Researcher: The target is FliT, a flagellar protein from Aliamphritea, and our sequence may cover just one domain. The binder is a nanobody.

Target sequence: MIDALRKILQLSEQILEAAEAQNWQAVETLQQQRELASEETKLTDVPQDKDTSLQAEDLIRHISQIDEKSLVLIEANRQELIKEKLQSNKRNKMARAYQNQPKY

Starting nanobody: EVQLQESGGGLVQAGGSLRLSCAASGRTGILKAMGWFRQAPGKEREFVAEIFLGIGVTYYADSVKGRFTISRDNAKNTVYLQMNSLKPEDTAVYYCAARDGFFSRYDYWGQGTQVTVSS

Predicted complex (target, then binder):
Amino acid sequence: MIDALRKILQLSEQILEAAEAQNWQAVETLQQQRELASEETKLTDVPQDKDTSLQAEDLIRHISQIDEKSLVLIEANRQELIKEKLQSNKRNKMARAYQNQPKY
Amino acid sequence: EVQLQESGGGLVQAGGSLRLSCAASGRTGILKAMGWFRQAPGKEREFVAEIFLGIGVTYYADSVKGRFTISRDNAKNTVYLQMNSLKPEDTAVYYCAARDGFFSRYDYWGQGTQVTVSS
Repeated sequence: MIDALRKILQLSEQILEAAEAQNWQAVETLQQQRELASEETKLTDVPQDKDTSLQAEDLIRHISQIDEKSLVLIEANRQELIKEKLQSNKRNKMARAYQNQPKY
Repeated sequence: EVQLQESGGGLVQAGGSLRLSCAASGRTGILKAMGWFRQAPGKEREFVAEIFLGIGVTYYADSVKGRFTISRDNAKNTVYLQMNSLKPEDTAVYYCAARDGFFSRYDYWGQGTQVTVSS
């Protein structure tokens, strides 16, 4: 579980960096990689010891804070594309794919 | 399979309070987080709050911070949304949702419960 959460954290940091750089292709690719890492957590046992549980809590809080920042940038880009009515199949696909994730 | 059932919606005056409940049944042991989303007429569904079931970490949309509290009852597989200081803009259908991986997609959804806040 902790290793999967660290991988998710690393990918979430990379997503934020890519969004800040307006590299929407990289955001889409990194989101797909993060989804695969998240799928690995479906089979993970819940930690029983206090130290591992505290590490998981810290990782989850950190991932959630990063995701909030990334969502602001990604949503702003989606709204700009809608307003300008410019057609980029890649950007439109990226924005629509993100709608199926929790909005923080 | 997981089933989610919301309850506690209704009509309330601005400044009032409601408590929503979401009972999970079926294979609930696979769930990693449960949360609440809402959808007002003509708007996209938006995130409201989430709780991670194993560790109890909570997260809130900025629009509801300080007014709404998500909590859970471990013994009943039930999460609650306490909504205080309600505003007309909180009027929406509120959906319970759940996910079976940490930060995975929310794949399990309830049918929704209407919350109407009158001025």

Where does it sit?

Modeller: On a mostly helical surface. The nanobody's CDR3 loop meets FliT's hydrophobic Leu5, Ile8, Ile60 and Ile63, with Ser38, Thr41 and Lys42 nearby. CDR2 lies along FliT's helix from Glu57 to Glu68. Numbering is sequential along each chain, not by an antibody scheme. All structures and effects on binding here are computed predictions, not measurements.

Researcher: The first trial puts tryptophan in place of the nanobody's Lys32 and glutamine in place of Arg105. Lys32, in CDR1, hydrogen-bonds to the backbone of FliT's Lys42, while Arg105, in CDR3, grazes FliT's Glu35 and Asn100. What happens?

Modeller: It ranks far lower than the start, with no reliable pose. Tryptophan may be unable to replace lysine's flexible reach to the backbone, but the edits' effects can't be separated.

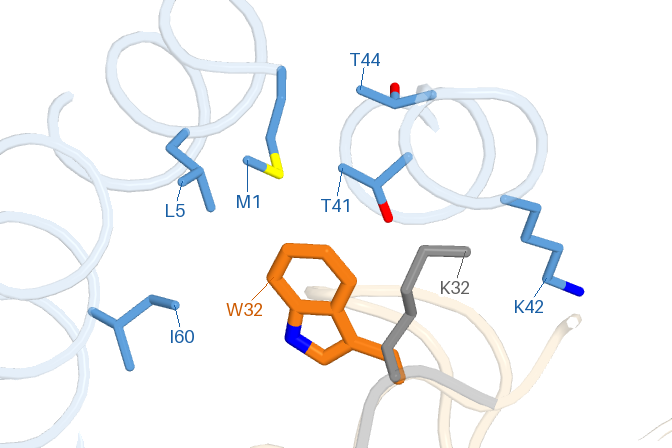
Tryptophan in place of Lys32, overlaid on the earlier pose near FliT's Thr41 and Lys42, with the old side chain gray, the new one orange and target residues blue. In every panel, a dashed line is a polar contact in that particular model; the text counts only contacts that most of the models share.

Researcher: What about leucine in place of Val57, with valine in place of Phe103? Val57, in CDR2, rests on FliT's Glu57, Ile60 and Arg61. Phe103, in CDR3, contacts FliT's Leu5, Ile8, Ile60 and Ile63, and its backbone bonds to Ser38.

Modeller: Predicted binding is much worse, and the placement is uncertain. Valine may be too small for that hydrophobic patch, though the leucine could also contribute.

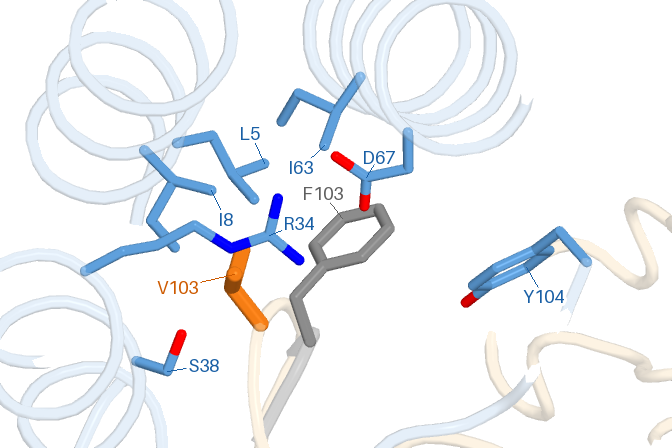
Valine in place of Phe103, overlaid on the earlier pose near FliT's Leu5, Ile8 and Ile63.

Researcher: And arginine in place of Gly101, a CDR3 residue that just brushes FliT's Ser38, Thr41 and Lys42?

Modeller: That ranks lower and has no dependable pose. Any side chain might crowd this spot or restrict the loop's shape.

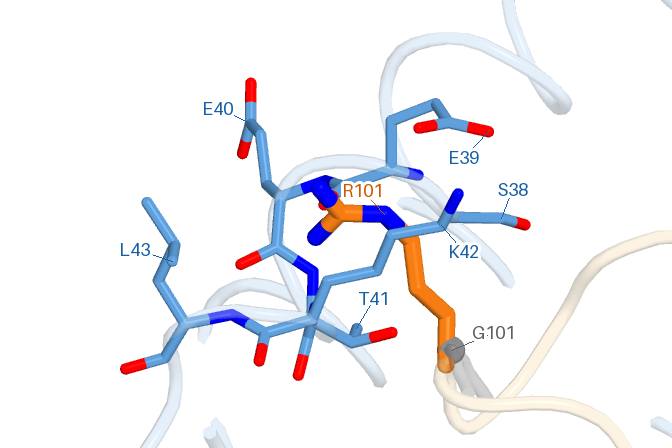
Arginine in place of Gly101, overlaid on the earlier pose near FliT's Ser38 and Lys42.

Researcher: Suppose it is aspartate in place of Gly101, with tryptophan in place of Phe52, which lies against FliT's Ile60 from CDR2.

Modeller: The pair ranks far lower, without a convincing pose. Variants with either charge at 101 lose ground, which fits a need for glycine, but the bulkier tryptophan may matter too.

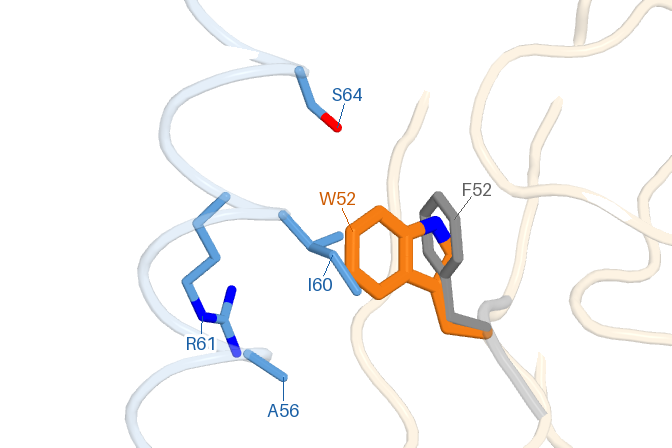
Tryptophan in place of Phe52, overlaid on the earlier pose near FliT's Ile60.

Researcher: How about glutamine in place of Tyr106, the CDR3 residue lying against FliT's Pro102?

Modeller: It is predicted to bind worse, with its position unresolved. Aromatic rings stack well on proline, and glutamine probably offers a poorer surface.

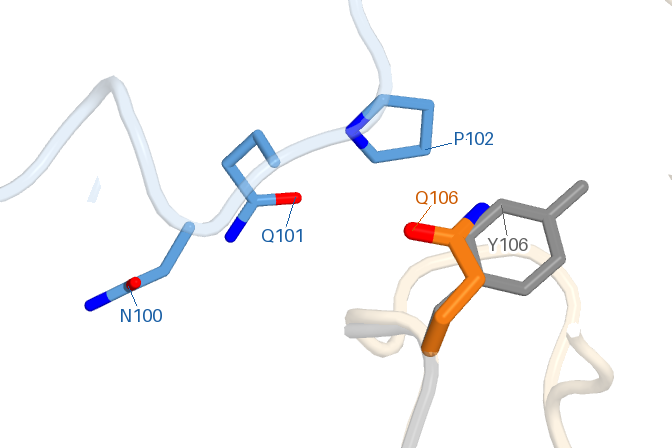
Glutamine in place of Tyr106, overlaid on the earlier pose near FliT's Pro102.

Researcher: What does leucine in place of Arg105 do, given that light contact with FliT's Glu35 and Asn100?

Modeller: The ranking is about unchanged, so the start remains the current lead. Leu105 bonds to FliT's Glu35 through its backbone, which suggests the arginine's charge is dispensable.

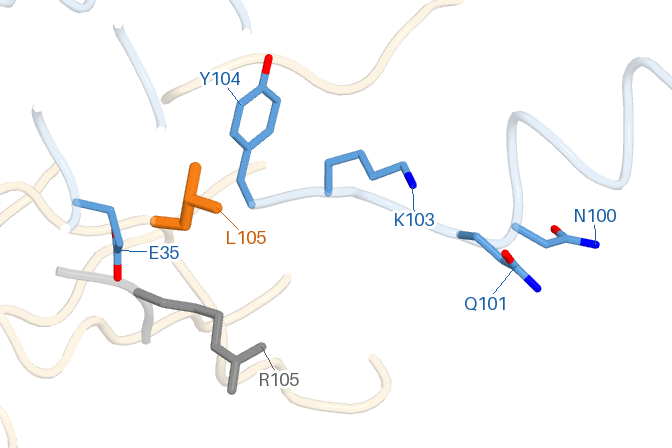
Leucine in place of Arg105, near FliT's Glu35 and Asn100.

Researcher: Take histidine in place of Lys32, with tyrosine in place of Asp107. The lysine bonds to the backbone of FliT's Lys42, which Asp107 in CDR3 only skims.

Modeller: This ranks much lower, and no trustworthy pose emerges. Histidine may be too short for that bond, although the tyrosine's share is unknown.

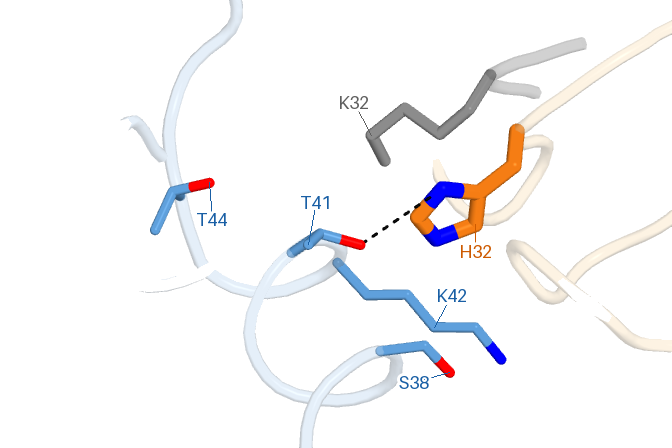
Histidine in place of Lys32, near FliT's Thr41 and Lys42.

Researcher: And leucine in place of both Lys32, with its bond to FliT's backbone, and Val57, against FliT's Glu57, Ile60 and Arg61?

Modeller: It is predicted to bind far worse, with no settled placement. A leucine side chain cannot donate Lys32's hydrogen bond, but neither edit is isolated.

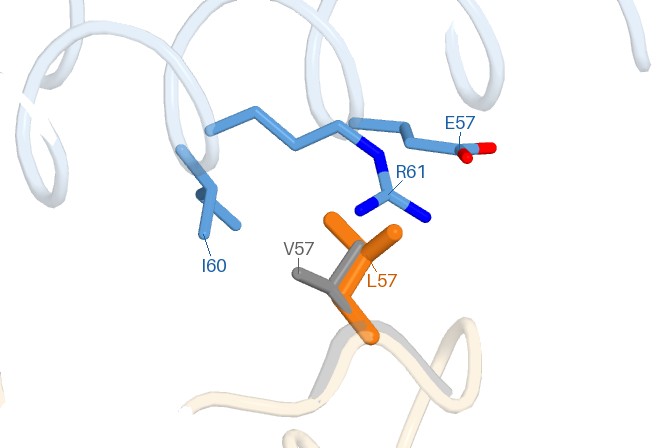
Leucine in place of Val57, overlaid on the earlier pose near FliT's Glu57, Ile60 and Arg61.

Researcher: What about isoleucine in place of Arg99, a CDR3 residue in faint contact with FliT's Pro102?

Modeller: It ranks far lower and lacks a reliable pose. So faint a contact doesn't explain that; perhaps the arginine supports the loop's shape.

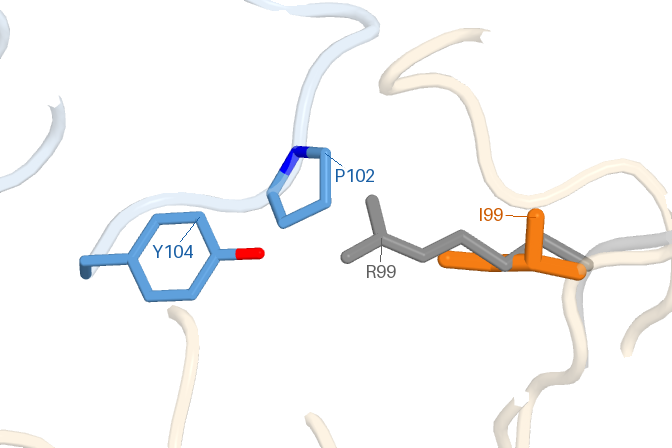
Isoleucine in place of Arg99, overlaid on the earlier pose near FliT's Pro102.

Researcher: How does tyrosine in place of Val57 fare, at the contact with FliT's Glu57, Ile60 and Arg61?

Modeller: It ranks higher and becomes the current lead. Tyr57 touches the same residues. Its broad ring probably covers them more fully, with a hydroxyl suited to the charged surroundings.

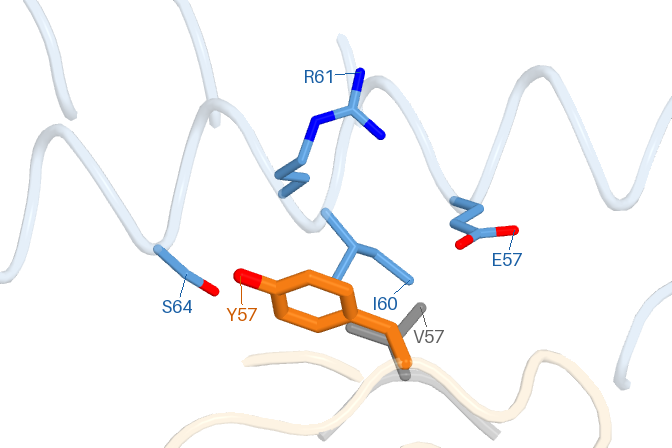
Tyrosine in place of Val57, near FliT's Glu57, Ile60 and Arg61.

Researcher: Now valine in place of Leu53 and methionine in place of Phe102. Leu53, in CDR2, grazes FliT's Val46. Phe102, in CDR3, sits against FliT's Met1, Leu5, Thr41 and Ile60, with a backbone bond to Thr41.

Modeller: Predicted binding is far better, and both edits carry forward. Each new residue keeps the old contacts. The nanobody's Lys32 gains a bond to the backbone of FliT's Thr41, and its Ile55 gains contact with FliT's Val46 and Ile60 while leaving Pro47. Flexible methionine may let the loops settle closer, though valine could share the credit.

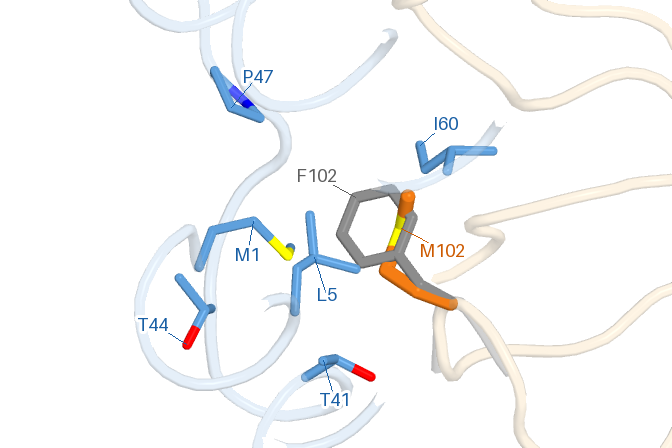
Methionine in place of Phe102, near FliT's Met1, Leu5, Thr41 and Ile60.

Researcher: And arginine in place of Ser104, which lightly touches FliT's Ser38 and Lys42 from CDR3?

Modeller: That ranks far below the current lead, with the pose in doubt. A long, positive side chain may crowd the helix or repel FliT's Lys42.

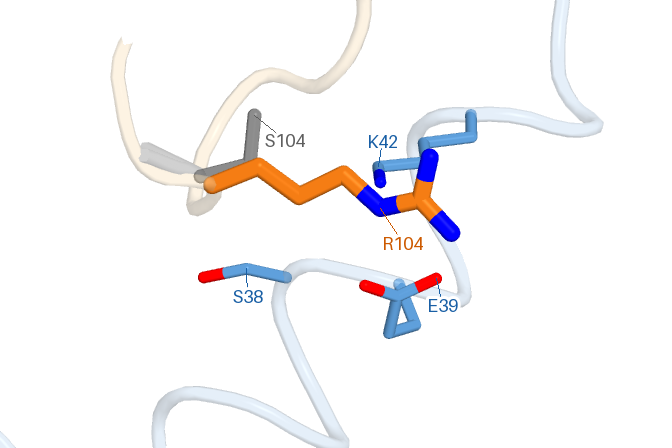
Arginine in place of Ser104, overlaid on the earlier pose near FliT's Ser38 and Lys42.

Researcher: Consider alanine in place of Tyr57 and threonine in place of Asp100. The tyrosine covers FliT's Glu57, Ile60 and Arg61, and Asp100, in CDR3, forms a salt bridge with FliT's Lys42.

Modeller: Together they are predicted to bind worse. Ala57 reaches only FliT's Ile60, and Thr100 makes a hydrogen bond to FliT's Lys42 instead of the salt bridge. The nanobody's Lys32 and Ile55 also lose contact with FliT's Val46. Reduced coverage or the lost charge pair could be responsible.

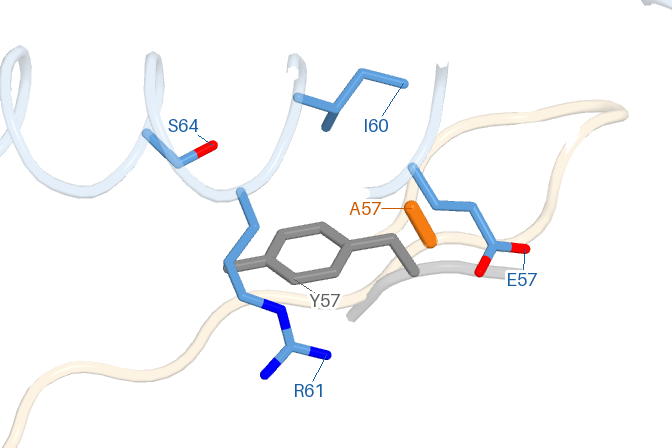
Alanine in place of Tyr57, near FliT's Glu57, Ile60 and Arg61.

Researcher: What about isoleucine in place of Val53, which scarcely reaches FliT's Val46?

Modeller: It ranks about level, so valine stays. Isoleucine's contact is just as marginal, and its extra carbon seems to add nothing.

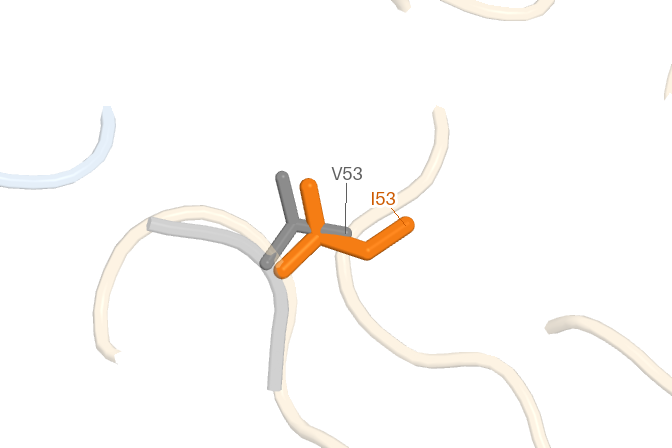
Isoleucine in place of Val53, with no target residue close enough to draw.

Researcher: Then isoleucine in place of Phe52 and methionine in place of Ile55? Both CDR2 residues lean on FliT's Ile60, and Ile55 also meets FliT's Val46 and Glu57.

Modeller: The ranking is much lower, with no firm pose. Both replacements are hydrophobic, so shape probably matters at one or both positions.

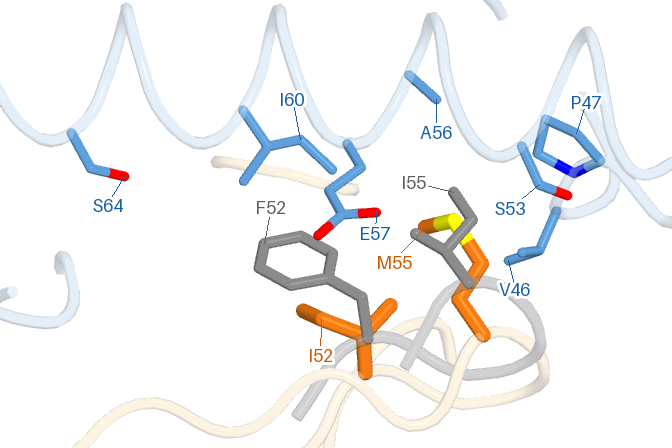
Isoleucine in place of Phe52 and methionine in place of Ile55, near FliT's Val46, Glu57 and Ile60.

Researcher: How about asparagine in place of Tyr59, with serine in place of Asp107? Tyr59, in CDR2, lies against FliT's Ser64 and Glu68 and hydrogen-bonds to the latter. Asp107 skims FliT's Lys42.

Modeller: This is predicted to bind better and becomes the current lead. Asn59 hydrogen-bonds to FliT's Ser64, while Ser107 has no lasting target contact. The nanobody's Arg105 gains a backbone bond to FliT's Glu35, and Phe103 loses its bond to FliT's Ser38. A compact polar residue may suit 59, but the gain belongs to the pair.

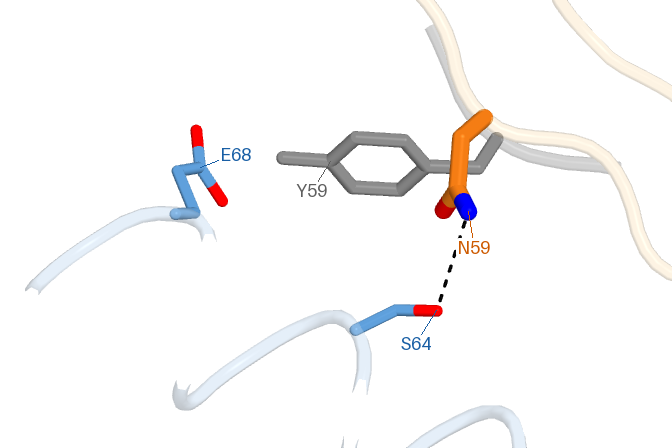
Asparagine in place of Tyr59, near FliT's Ser64 and Glu68.

Researcher: Take threonine in place of Lys32 and histidine in place of Tyr57. Lys32 now bonds to the backbone of FliT's Thr41, Lys42 and Thr44 and touches Val46. Tyr57 still covers FliT's Glu57, Ile60 and Arg61.

Modeller: It ranks far lower, with no credible placement. Threonine probably cannot reach those backbone oxygens, and histidine's smaller ring may cost something too.

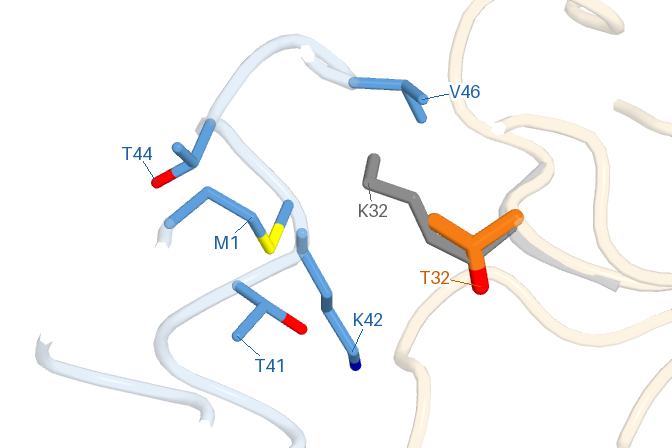
Threonine in place of Lys32, overlaid on the earlier pose near FliT's Thr41, Lys42 and Thr44.

Researcher: And tyrosine in place of Phe103, which nestles among FliT's Leu5, Ile8, Arg34, Ile60 and Ile63?

Modeller: Predicted binding is worse. Tyr103 hydrogen-bonds to the backbone of FliT's Ile60, and its own backbone bonds to FliT's Ser38, but it loses packing against Arg34 and Ile60. The nanobody's Lys32 also loses its bond to FliT's Lys42. Accommodating a hydroxyl in this oily patch may cost more than the new bonds repay.

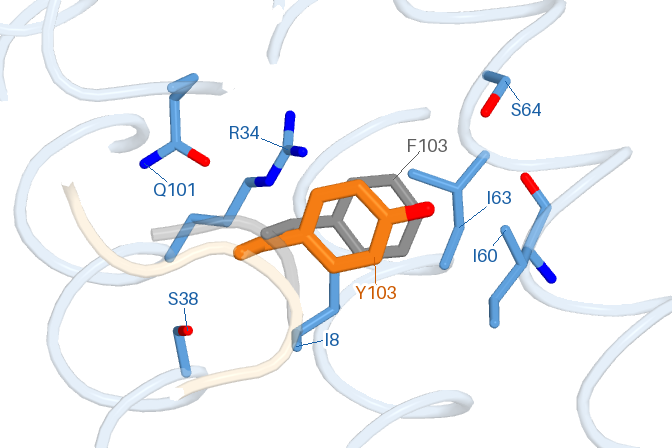
Tyrosine in place of Phe103, near FliT's Ile8, Ile60 and Ile63.

Researcher: What of phenylalanine in place of Lys32, with its bonds to FliT's backbone, and glutamate in place of Asp100, the salt-bridge partner of FliT's Lys42?

Modeller: That ranks far lower, and the pose is unreliable. Glutamate keeps the charge but adds length, while phenylalanine's ring cannot make the lysine's bonds. Either could be the cause.

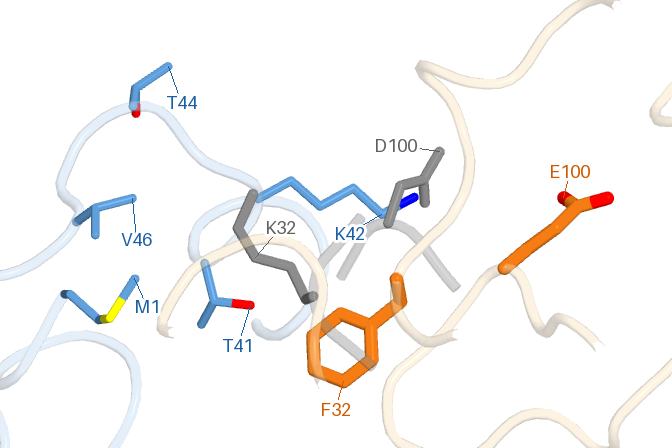
Phenylalanine in place of Lys32 and glutamate in place of Asp100, near FliT's Thr41, Lys42 and Thr44.

Researcher: Which design is best overall?

Modeller: The current lead, with valine in place of Leu53, tyrosine in place of Val57, asparagine in place of Tyr59, methionine in place of Phe102 and serine in place of Asp107. It ranks far higher than the start, and its predicted interface is confident.

Final nanobody: EVQLQESGGGLVQAGGSLRLSCAASGRTGILKAMGWFRQAPGKEREFVAEIFVGIGYTNYADSVKGRFTISRDNAKNTVYLQMNSLKPEDTAVYYCAARDGMFSRYSYWGQGTQVTVSS

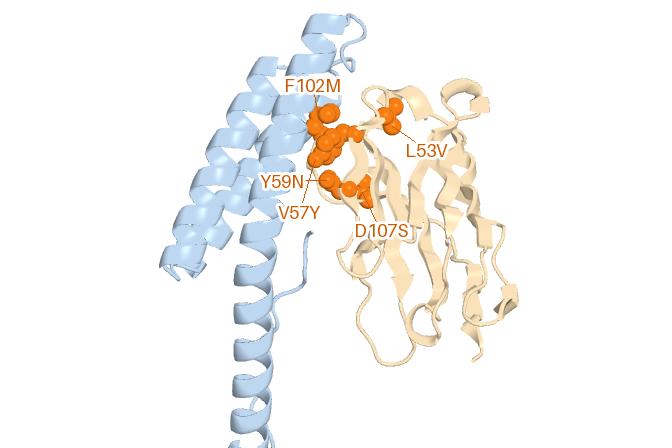
The whole final complex, with FliT pale blue, the nanobody pale orange and side chains that differ from the start as orange spheres.

Researcher: So what does FliT want from a binder?

Modeller: The predictions favor hydrophobic side chains of the right shape around FliT's Leu5, Ile8, Ile60 and Ile63. The nanobody supplies Met102 and Phe103 from CDR3, and Phe52 and Ile55 from CDR2, with Tyr57's broad ring alongside. Around that core they favor Lys32 reaching the backbone of FliT's Thr41, Lys42 and Thr44, Asp100 pairing with FliT's Lys42, and Asn59 bonding to FliT's Ser64. Only Tyr57's gain is isolated, since Met102 arrives with Val53, and Asn59 with Ser107.

They argue against a hydroxyl at 103, arginine at 101 or 104, isoleucine at 99 and glutamine at 106. Every variant lacking Lys32 ranks far lower, though each carries a second edit. Positions 53 and 105 tolerate the hydrophobic swaps tried, but elsewhere even a lightly touching residue can be costly to change.